# Side-chain preferences of a minibinder against holo-[acyl-carrier-protein] synthase

A binder at this site on holo-[acyl-carrier-protein] synthase from Eisenbacteria bacterium faces mixed chemistry: hydrophobic helical surfaces lie among charged side chains, beside a glycine-rich loop with exposed backbone. Covering nonpolar surface is generally favorable, whereas stripping water from polar groups is costly unless they find new partners.

Target sequence: MAIRGIGVDVVKVDRLVDSLERFGKRLENRLFTEAELDYCRRHMNPIPHLAARFAAKEAAFKAIGTGLSAGVGWKQAEVIQPGGQQPRLEFHGAALERFRALGGQHTHVSITHDGGLAIACVVIES

Starting 74-residue minibinder: MTRREKYLAAAKARAKAYVKRKIEELEEEGDEEGVKETKMDLEIFYFLVEQALDDVDESQYPSTVENIWKNVFQ

In silico complex, binder last:
């Protein structure tokens, strides 16, 4: 077992809130999968949950070393959170290809929000 | 200006010019909803490109801007 990548990202929730309120579904549908949107919308206020997923995606792209370059898009890192369980992160498309090229076999994600910030850490191990 | 700021300004200027031409075409077609959506897409491009360039090395700027461009305008 070896660490193949680590990524951390911090998102100012208020700035993301402003953009999501201004642009609505047009922005949401560019950033999030339908499953992610469905999960977040179950909450009375979905915005902090969306901000946390945005931070997780950014952390994931840092962990594979691409950022949003090389054909990598936001929906290619998907946060999965079945019924109250710890979230997991899955890669798709070009991001998945990069994850595999790094020798990745497992991902770990941790997410928090506090003080107007959403913070996520992603670890890739073999 | 930093290199990030210069690159952002150039990317935003290109997007603004592209959107202006697209809006003129949509106005000639009478497509009012297309105009509104296209104006929104310009603002979305500004937001997304700023986020994307914060966390990449300068060598990745061109491919990152290209990805954002495709995501928003194609």
């Amino acid at each position: 077992m070896a660490i193949r990548g680590i990524g951390v990202d911090v998102v100012k929730v208020d700035r993301l809130v402003d953009s999501l309120e201004r642009f609505g579904k047009r922005l949401e549908n560019r950033l999030f999968t339908e499953a992610e949107l469905d999960y977040c919308r179950r909450h009375m206020n979905p915005i902090p949950h969306l901000a946390a997923r945005f931070a997780a995606k950014e952390a994931a792209f840092k962990a594979i070393g691409t950022g949003l370059s090389a054909g990598v898009g936001w929906k290619q890192a998907e946060v999965i959170q079945p019924g109250g369980q710890q979230p997991r992160l899955e890669f798709h498309g070009a991001a998945l290809e990069r994850f595999r090229a790094l020798g990745g076999q497992h991902t770990h994600v941790s997410i928090t929000h506090d003080g107007g910030l959403a913070i996520a850490c992603v670890v890739i191990e073999s | 200006m930093t290199r990030r700021e210069k690159y952002l300004a150039a990317a935003k200027a290109r997007a603004k010019a592209y959107v202006k031409r697209k809006i003129e075409e949509l106005e000639e077609e009478g497509d009012e909803e297309g105009v509104k959506e296209t104006k929104m897409d310009l603002e979305i491009f500004y937001f997304l490109v700023e986020q994307a360039l914060d966390d990449v090395d300068e060598s990745q700027y061109p491919s990152t801007v290209e990805n954002i461009w495709k995501n928003v305008f194609q």

The binder meets the target mainly through its helices 2 and 3. Each variant is made from and compared with the current lead, initially the starting design, and every substitution is in the binder. All structures and binding changes here are computed predictions, not laboratory measurements.

## The helical face and its rim

F47->Y + I68->K alters binder F47 in helix 2, which rests on target L16, S19 and L27, and binder I68 in helix 3, which touches target W74. The variant is predicted to bind far more weakly and has no reliable docked structure. Added polarity at hydrophobic contacts is a plausible cause.

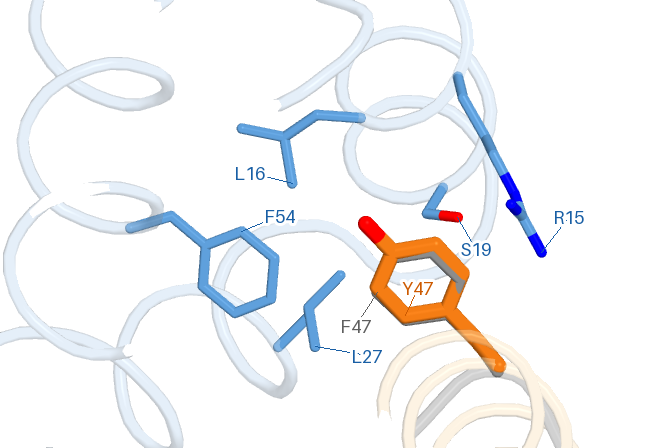
F47->Y, with the old side chain in gray, the new one in orange and target R15, L16, S19, L27 and F54 in blue. Throughout, dashed lines are the polar contacts of just the one model drawn; the description keeps to bonds found in a majority of the models.

E37->M + E50->D + S63->Y changes the glutamates paired with target R26 and R15, respectively, and a serine that grazes the target loop. It scores below the current lead. Binder M37 still touches R26, but D50 hardly reaches R15 and Y63 finds no stable partner. Lost salt bridges and looser packing on target L27 and L68 may both contribute.

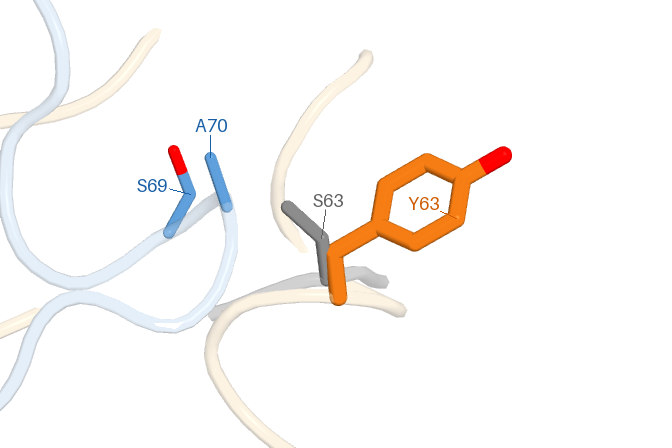
S63->Y beside target S69 and A70.

In E43->Q + E58->P, binder E43 starts out paired with target R22 and resting on F23, while binder E58 has no lasting target contact. Predicted binding is essentially unchanged. The new glutamine keeps the F23 contact without the salt bridge, suggesting that this charge is dispensable. Neither substitution is carried forward from this variant.

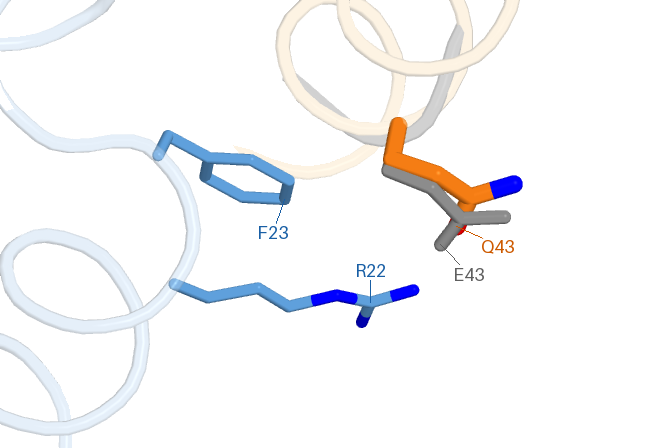
E43->Q near target R22 and F23.

F47->Q + L48->F replaces the ring lying on target L16, S19 and L27, along with the neighboring leucine on target L27 and W74. The pair is predicted to weaken binding. Binder Q47 hydrogen-bonds to target S19, and binder F48 extends its packing to target L31 and F54. That wider reach apparently fails to offset the hydrophobic contact lost at position 47.

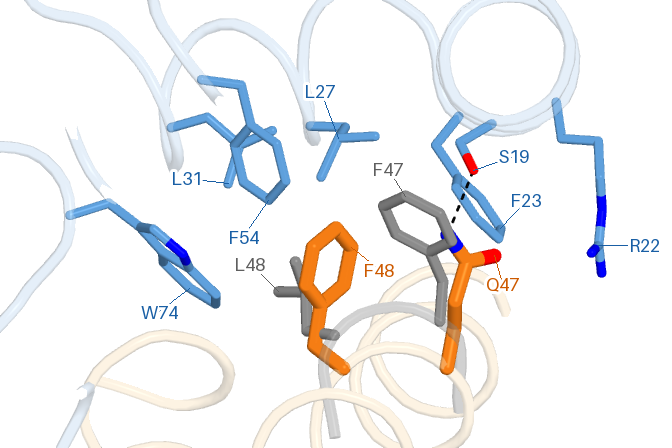
L48->F and F47->Q among target S19, L27, L31, F54 and W74.

E37->L + F47->Y + E50->Y removes the acidic partners of target R26 and R15 and adds a hydroxyl to the ring beside target L16. It scores far below the current lead. The salt bridges disappear, and binder Y47 keeps target S19 and L27 but loses L16. Tyrosine may fit this patch poorly, although the charge losses confound that reading.

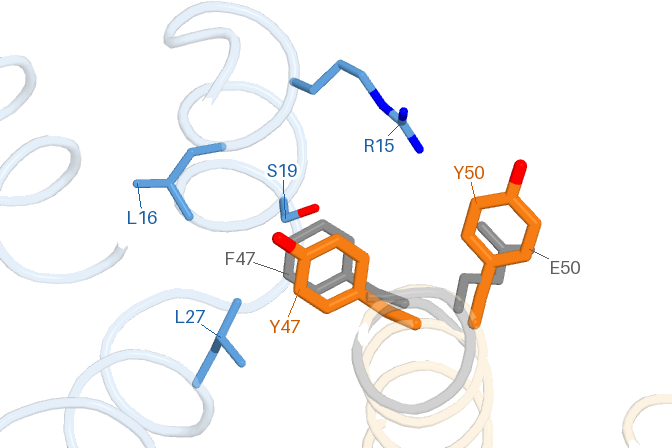
F47->Y and E50->Y with target R15, L16, S19 and L27.

E43->R + L48->H + V56->L + V72->Y changes binder residues that contact, in order, target R22 and F23, L27 and W74, G67, and R30. Predicted binding falls sharply, and the binder's placement becomes uncertain. Repulsion from R22 and a polar histidine in a hydrophobic site are possible explanations.

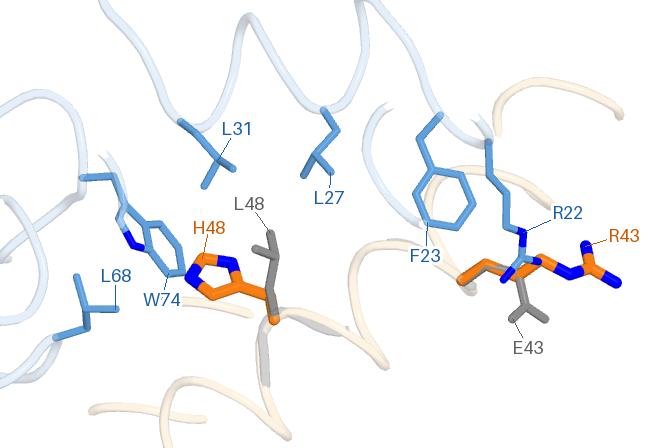
L48->H and E43->R, overlaid on the earlier pose, near target R22, F23, L27 and W74.

## The surface around target F23 and L27

I44->V + V56->T shortens the helix 2 isoleucine lying across target F23, R26 and L27, and makes a binder loop residue against target G67 more polar. The variant is predicted to bind much more weakly. Binder V44 retains only F23, and T56 has no persistent contact. Even these conservative changes seem to leave gaps in the interface.

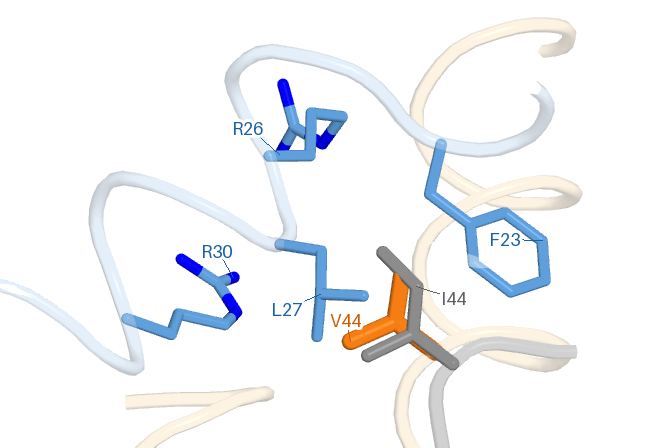
I44->V facing target F23, R26, L27 and R30.

E37->Q + I44->Y neutralizes a partner of target R26 and enlarges the residue on target F23, R26 and L27. It scores far below the current lead, with no dependable binding mode. Tyrosine may be too bulky for the space that isoleucine fills.

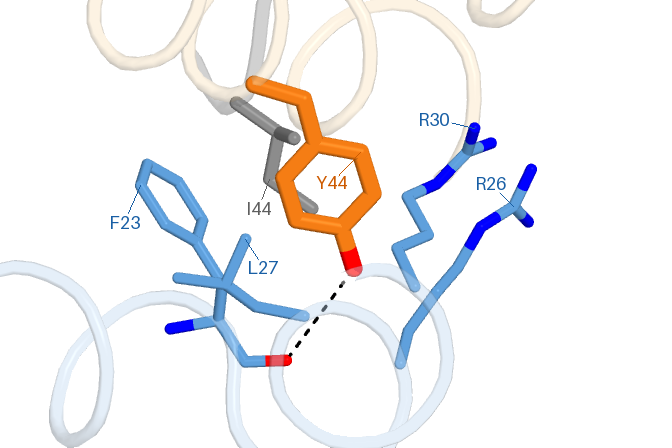
I44->Y with target F23, R26, L27 and R30.

E37->A + I44->M + E50->D alters the same isoleucine and the glutamates paired with target R26 and R15. Binding is predicted to weaken. Binder M44 keeps the isoleucine's contacts and adds target R30, and binder D50 holds its salt bridge this time. However, binder A37 only brushes R26 and F47 leaves target L16, losses that may outweigh the gain.

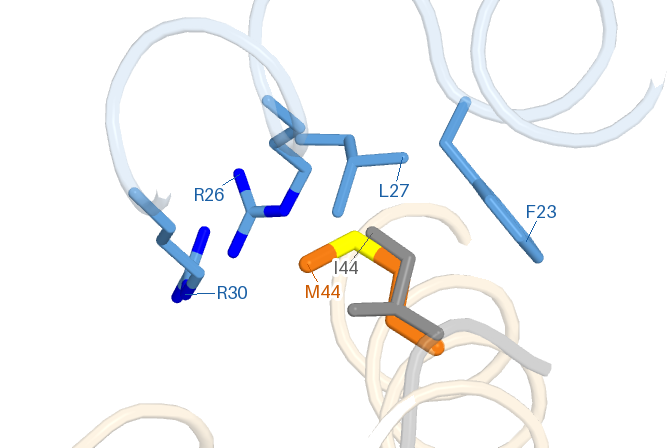
I44->M beside target F23, R26, L27 and R30.

E43->V + F47->L + A52->P + V72->F replaces binder residues that meet, in order, target R22 and F23, the L16 patch, L68, and R30. The combination is predicted to weaken binding greatly and yields no trustworthy complex. Proline may distort helix 2, compounding the loss of the aromatic ring.

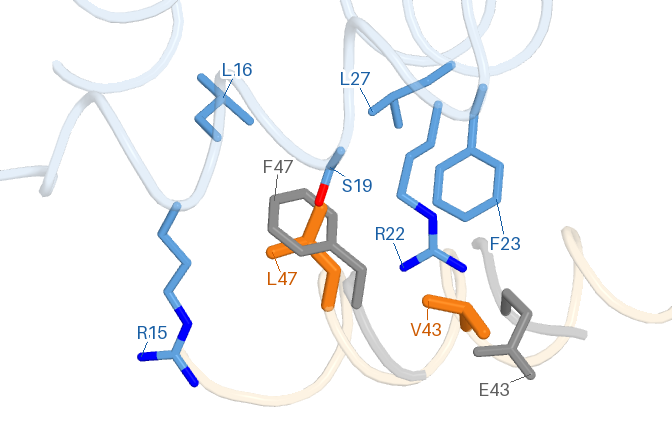
F47->L and E43->V near target L16, S19, R22, F23 and L27.

## The charged patches and the glycine-rich loop

D55->R + I68->V reverses a helix 2 charge that pairs with target K62 but lies close to the acidic target D9 and E58, and trims the isoleucine on target W74. The variant scores above the current lead and replaces it. Binder R55 forms salt bridges with D9 and E58, at the price of a like charge near K62. Binder V68 only skims W74, which binder N71 now contacts. Better charge matching is the likely benefit, though the substitutions are not tested separately.

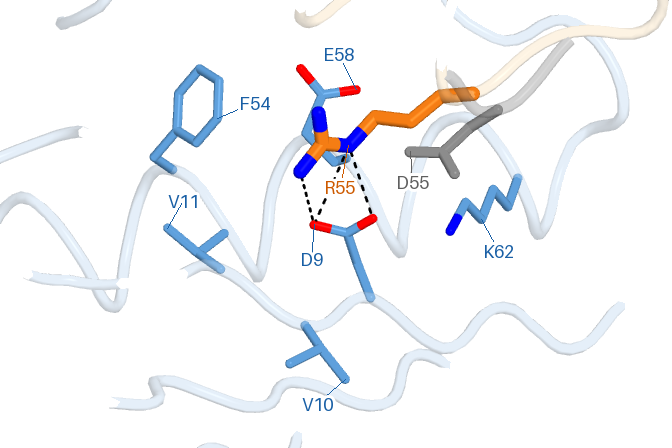
D55->R among target D9, E58 and K62.

E37->N + E43->Q + Q60->R + S63->D neutralizes partners of target R26 and R22 and alters helix 3. There, binder Q60 hydrogen-bonds to target S69 and the T66 backbone, and binder S63 to the target A70 backbone. The set is predicted to strengthen binding and is carried forward. The new amides still lie against the target arginines. Binder R60 bonds to target S69 and the G65 backbone while resting on T66, and binder D63 keeps the A70 bond and adds packing on S69. Fuller loop coverage may explain the gain.

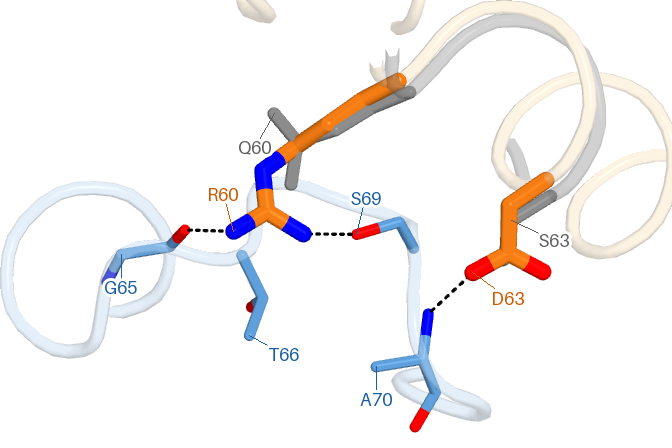
Q60->R and S63->D along target G65, T66, S69 and A70.

N37->M + L48->F + E50->S + D63->E changes the residues against target R26, L27 and W74, R15, and S69 and A70, respectively. Much weaker binding is predicted. Binder F48 adds target L31 and binder E63 bonds to S69, but the R15 salt bridge and A70 bond vanish. Packing on target L16, D9 and G67 is also lost, perhaps because the larger ring displaces helix 2.

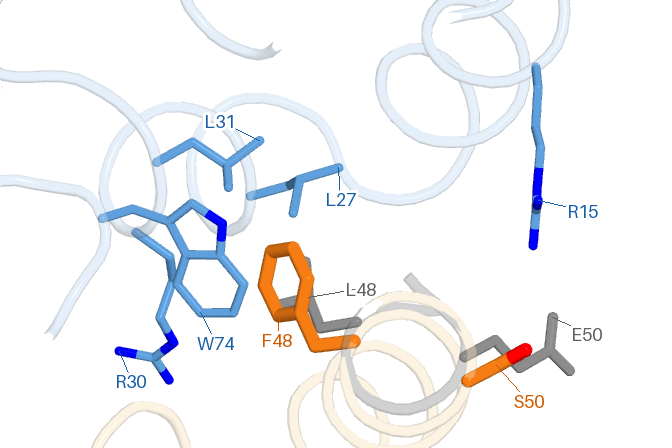
L48->F and E50->S with target R15, L27, L31 and W74.

M40->F + I44->Q + F47->R + R60->E alters the helix 2 residues covering target F23, R26, L27 and L16, plus the arginine on the target loop. It scores far below the current lead and cannot be placed reliably. Polar and charged groups at binder positions 44 and 47 probably disrupt the hydrophobic face.

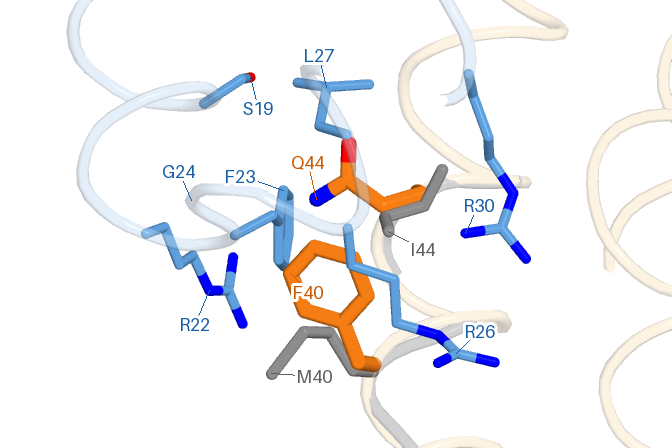
M40->F and I44->Q, overlaid on the earlier pose, near target F23, R26 and L27.

E50->Q + R60->W replaces the partner of target R15 and the arginine bonded to target G65 and S69. This variant is predicted to bind more weakly. Binder Q50 scarcely reaches R15, and W60 lies on S69 without the hydrogen bonds. Aromatic contact seems a poor exchange for these polar interactions.

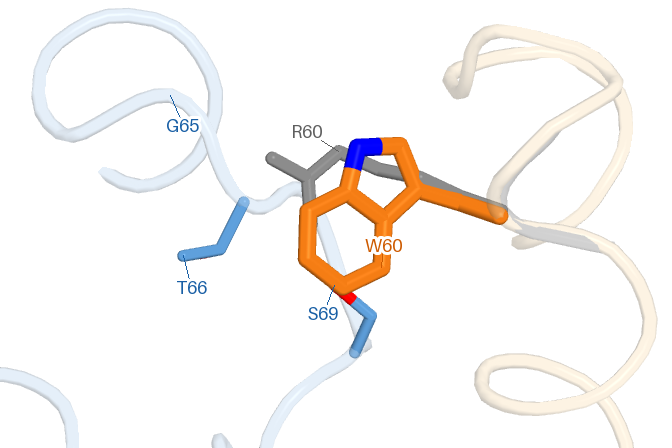
R60->W beside target G65, T66 and S69.

## The region around target R30 and W74

D41->P + Q43->K + L48->Y + E50->R changes the aspartate bridging target R26 and R30, the glutamine on target R22 and F23, the leucine on target L27 and W74, and the partner of target R15. Predicted binding drops steeply, leaving no credible docked arrangement. A helical proline, a bulky polar ring and positive charges facing arginines could each contribute.

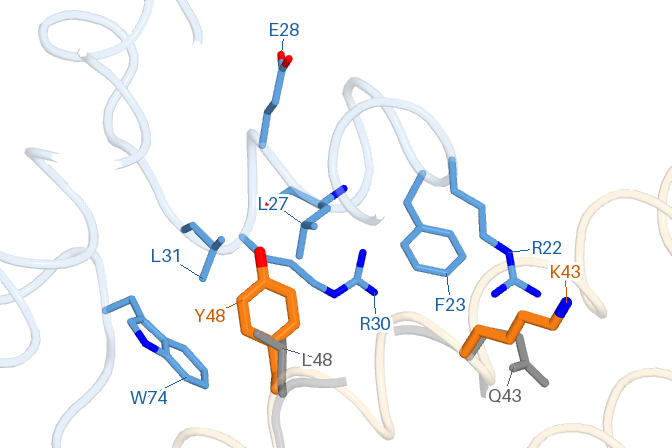
L48->Y and Q43->K, overlaid on the earlier pose, near target R22, F23, L27 and W74.

M40->Q + R60->Y + N71->W replaces residues touching target F23 and R26, the loop, and W74, respectively. It scores below the current lead. Binder W71 meets target V72 and G73 and bonds to the V72 backbone, but binder Q40 loses F23 and Y60 only grazes the loop. The losses appear to dominate.

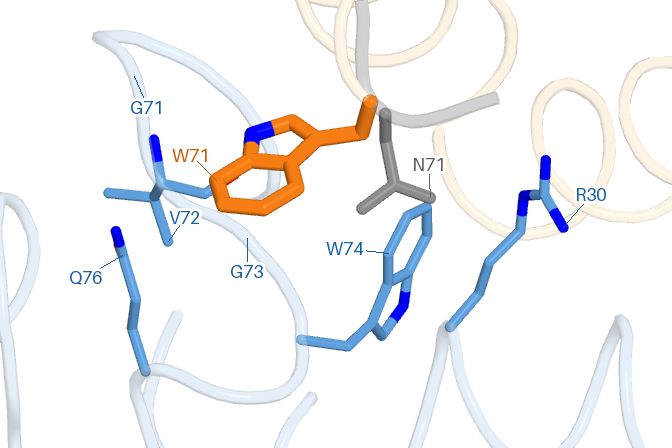
N71->W near target R30, V72, G73 and W74.

R3->L + N67->S + N71->V changes a helix 1 residue with no stable target contact, an asparagine bonded to the backbone of target L68 and V72, and another resting on target W74. The variant is predicted to bind more tightly and becomes the current lead. Binder S67 bonds to the backbone of target A70 and G71, and binder T64 to that of L68. Binder V71 lies against target R30 and W74, while binder V68 loses W74. The smaller serine may seat the loop better and valine may suit the tryptophan, but their effects are not isolated.

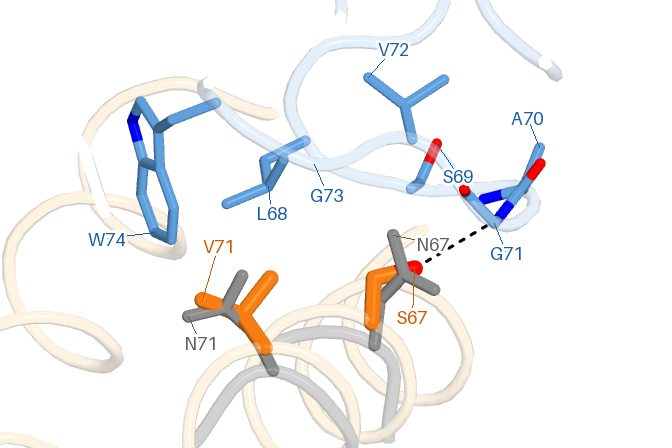
N67->S and N71->V along target L68, S69, A70, G71 and W74.

## The whole interface

This last variant is the best overall and scores far above the starting design. It carries R3->L + E37->N + E43->Q + D55->R + Q60->R + S63->D + N67->S + I68->V + N71->V.

Final sequence: MTLREKYLAAAKARAKAYVKRKIEELEEEGDEEGVKNTKMDLQIFYFLVEQALDRVDESRYPDTVESVWKVVFQ

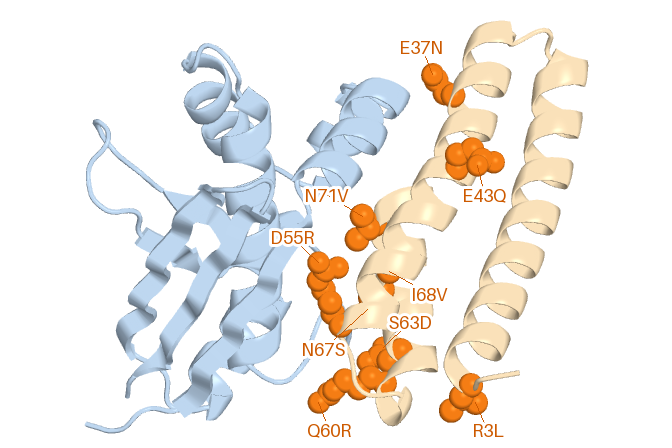
The final complex, with the target in pale blue, the binder in pale orange and side chains that differ from the start as orange spheres.

The predictions favor a closely fitted hydrophobic stripe on binder helix 2, where M40, I44, F47 and L48 cover target L16, F23, L27 and W74. Around it they favor complementary charge: binder D41 facing target R26 and R30, and binder R55 facing target D9 and E58. Neutral amides suffice at binder positions 37 and 43. Every variant that replaces binder E50 scores lower, although its salt bridge to target R15 is absent from the final model. On helix 3, the favored pattern is hydrogen bonding from binder R60, D63, T64 and S67 to the target loop's backbone, with a small hydrophobic residue at binder position 71.

Because substitutions come in groups, single-position preferences remain inferences. With that caveat, the predictions argue against resizing or adding polarity to the hydrophobic stripe, placing proline within helix 2, pointing positive charges at the target's arginines, and putting an aromatic ring at binder position 60.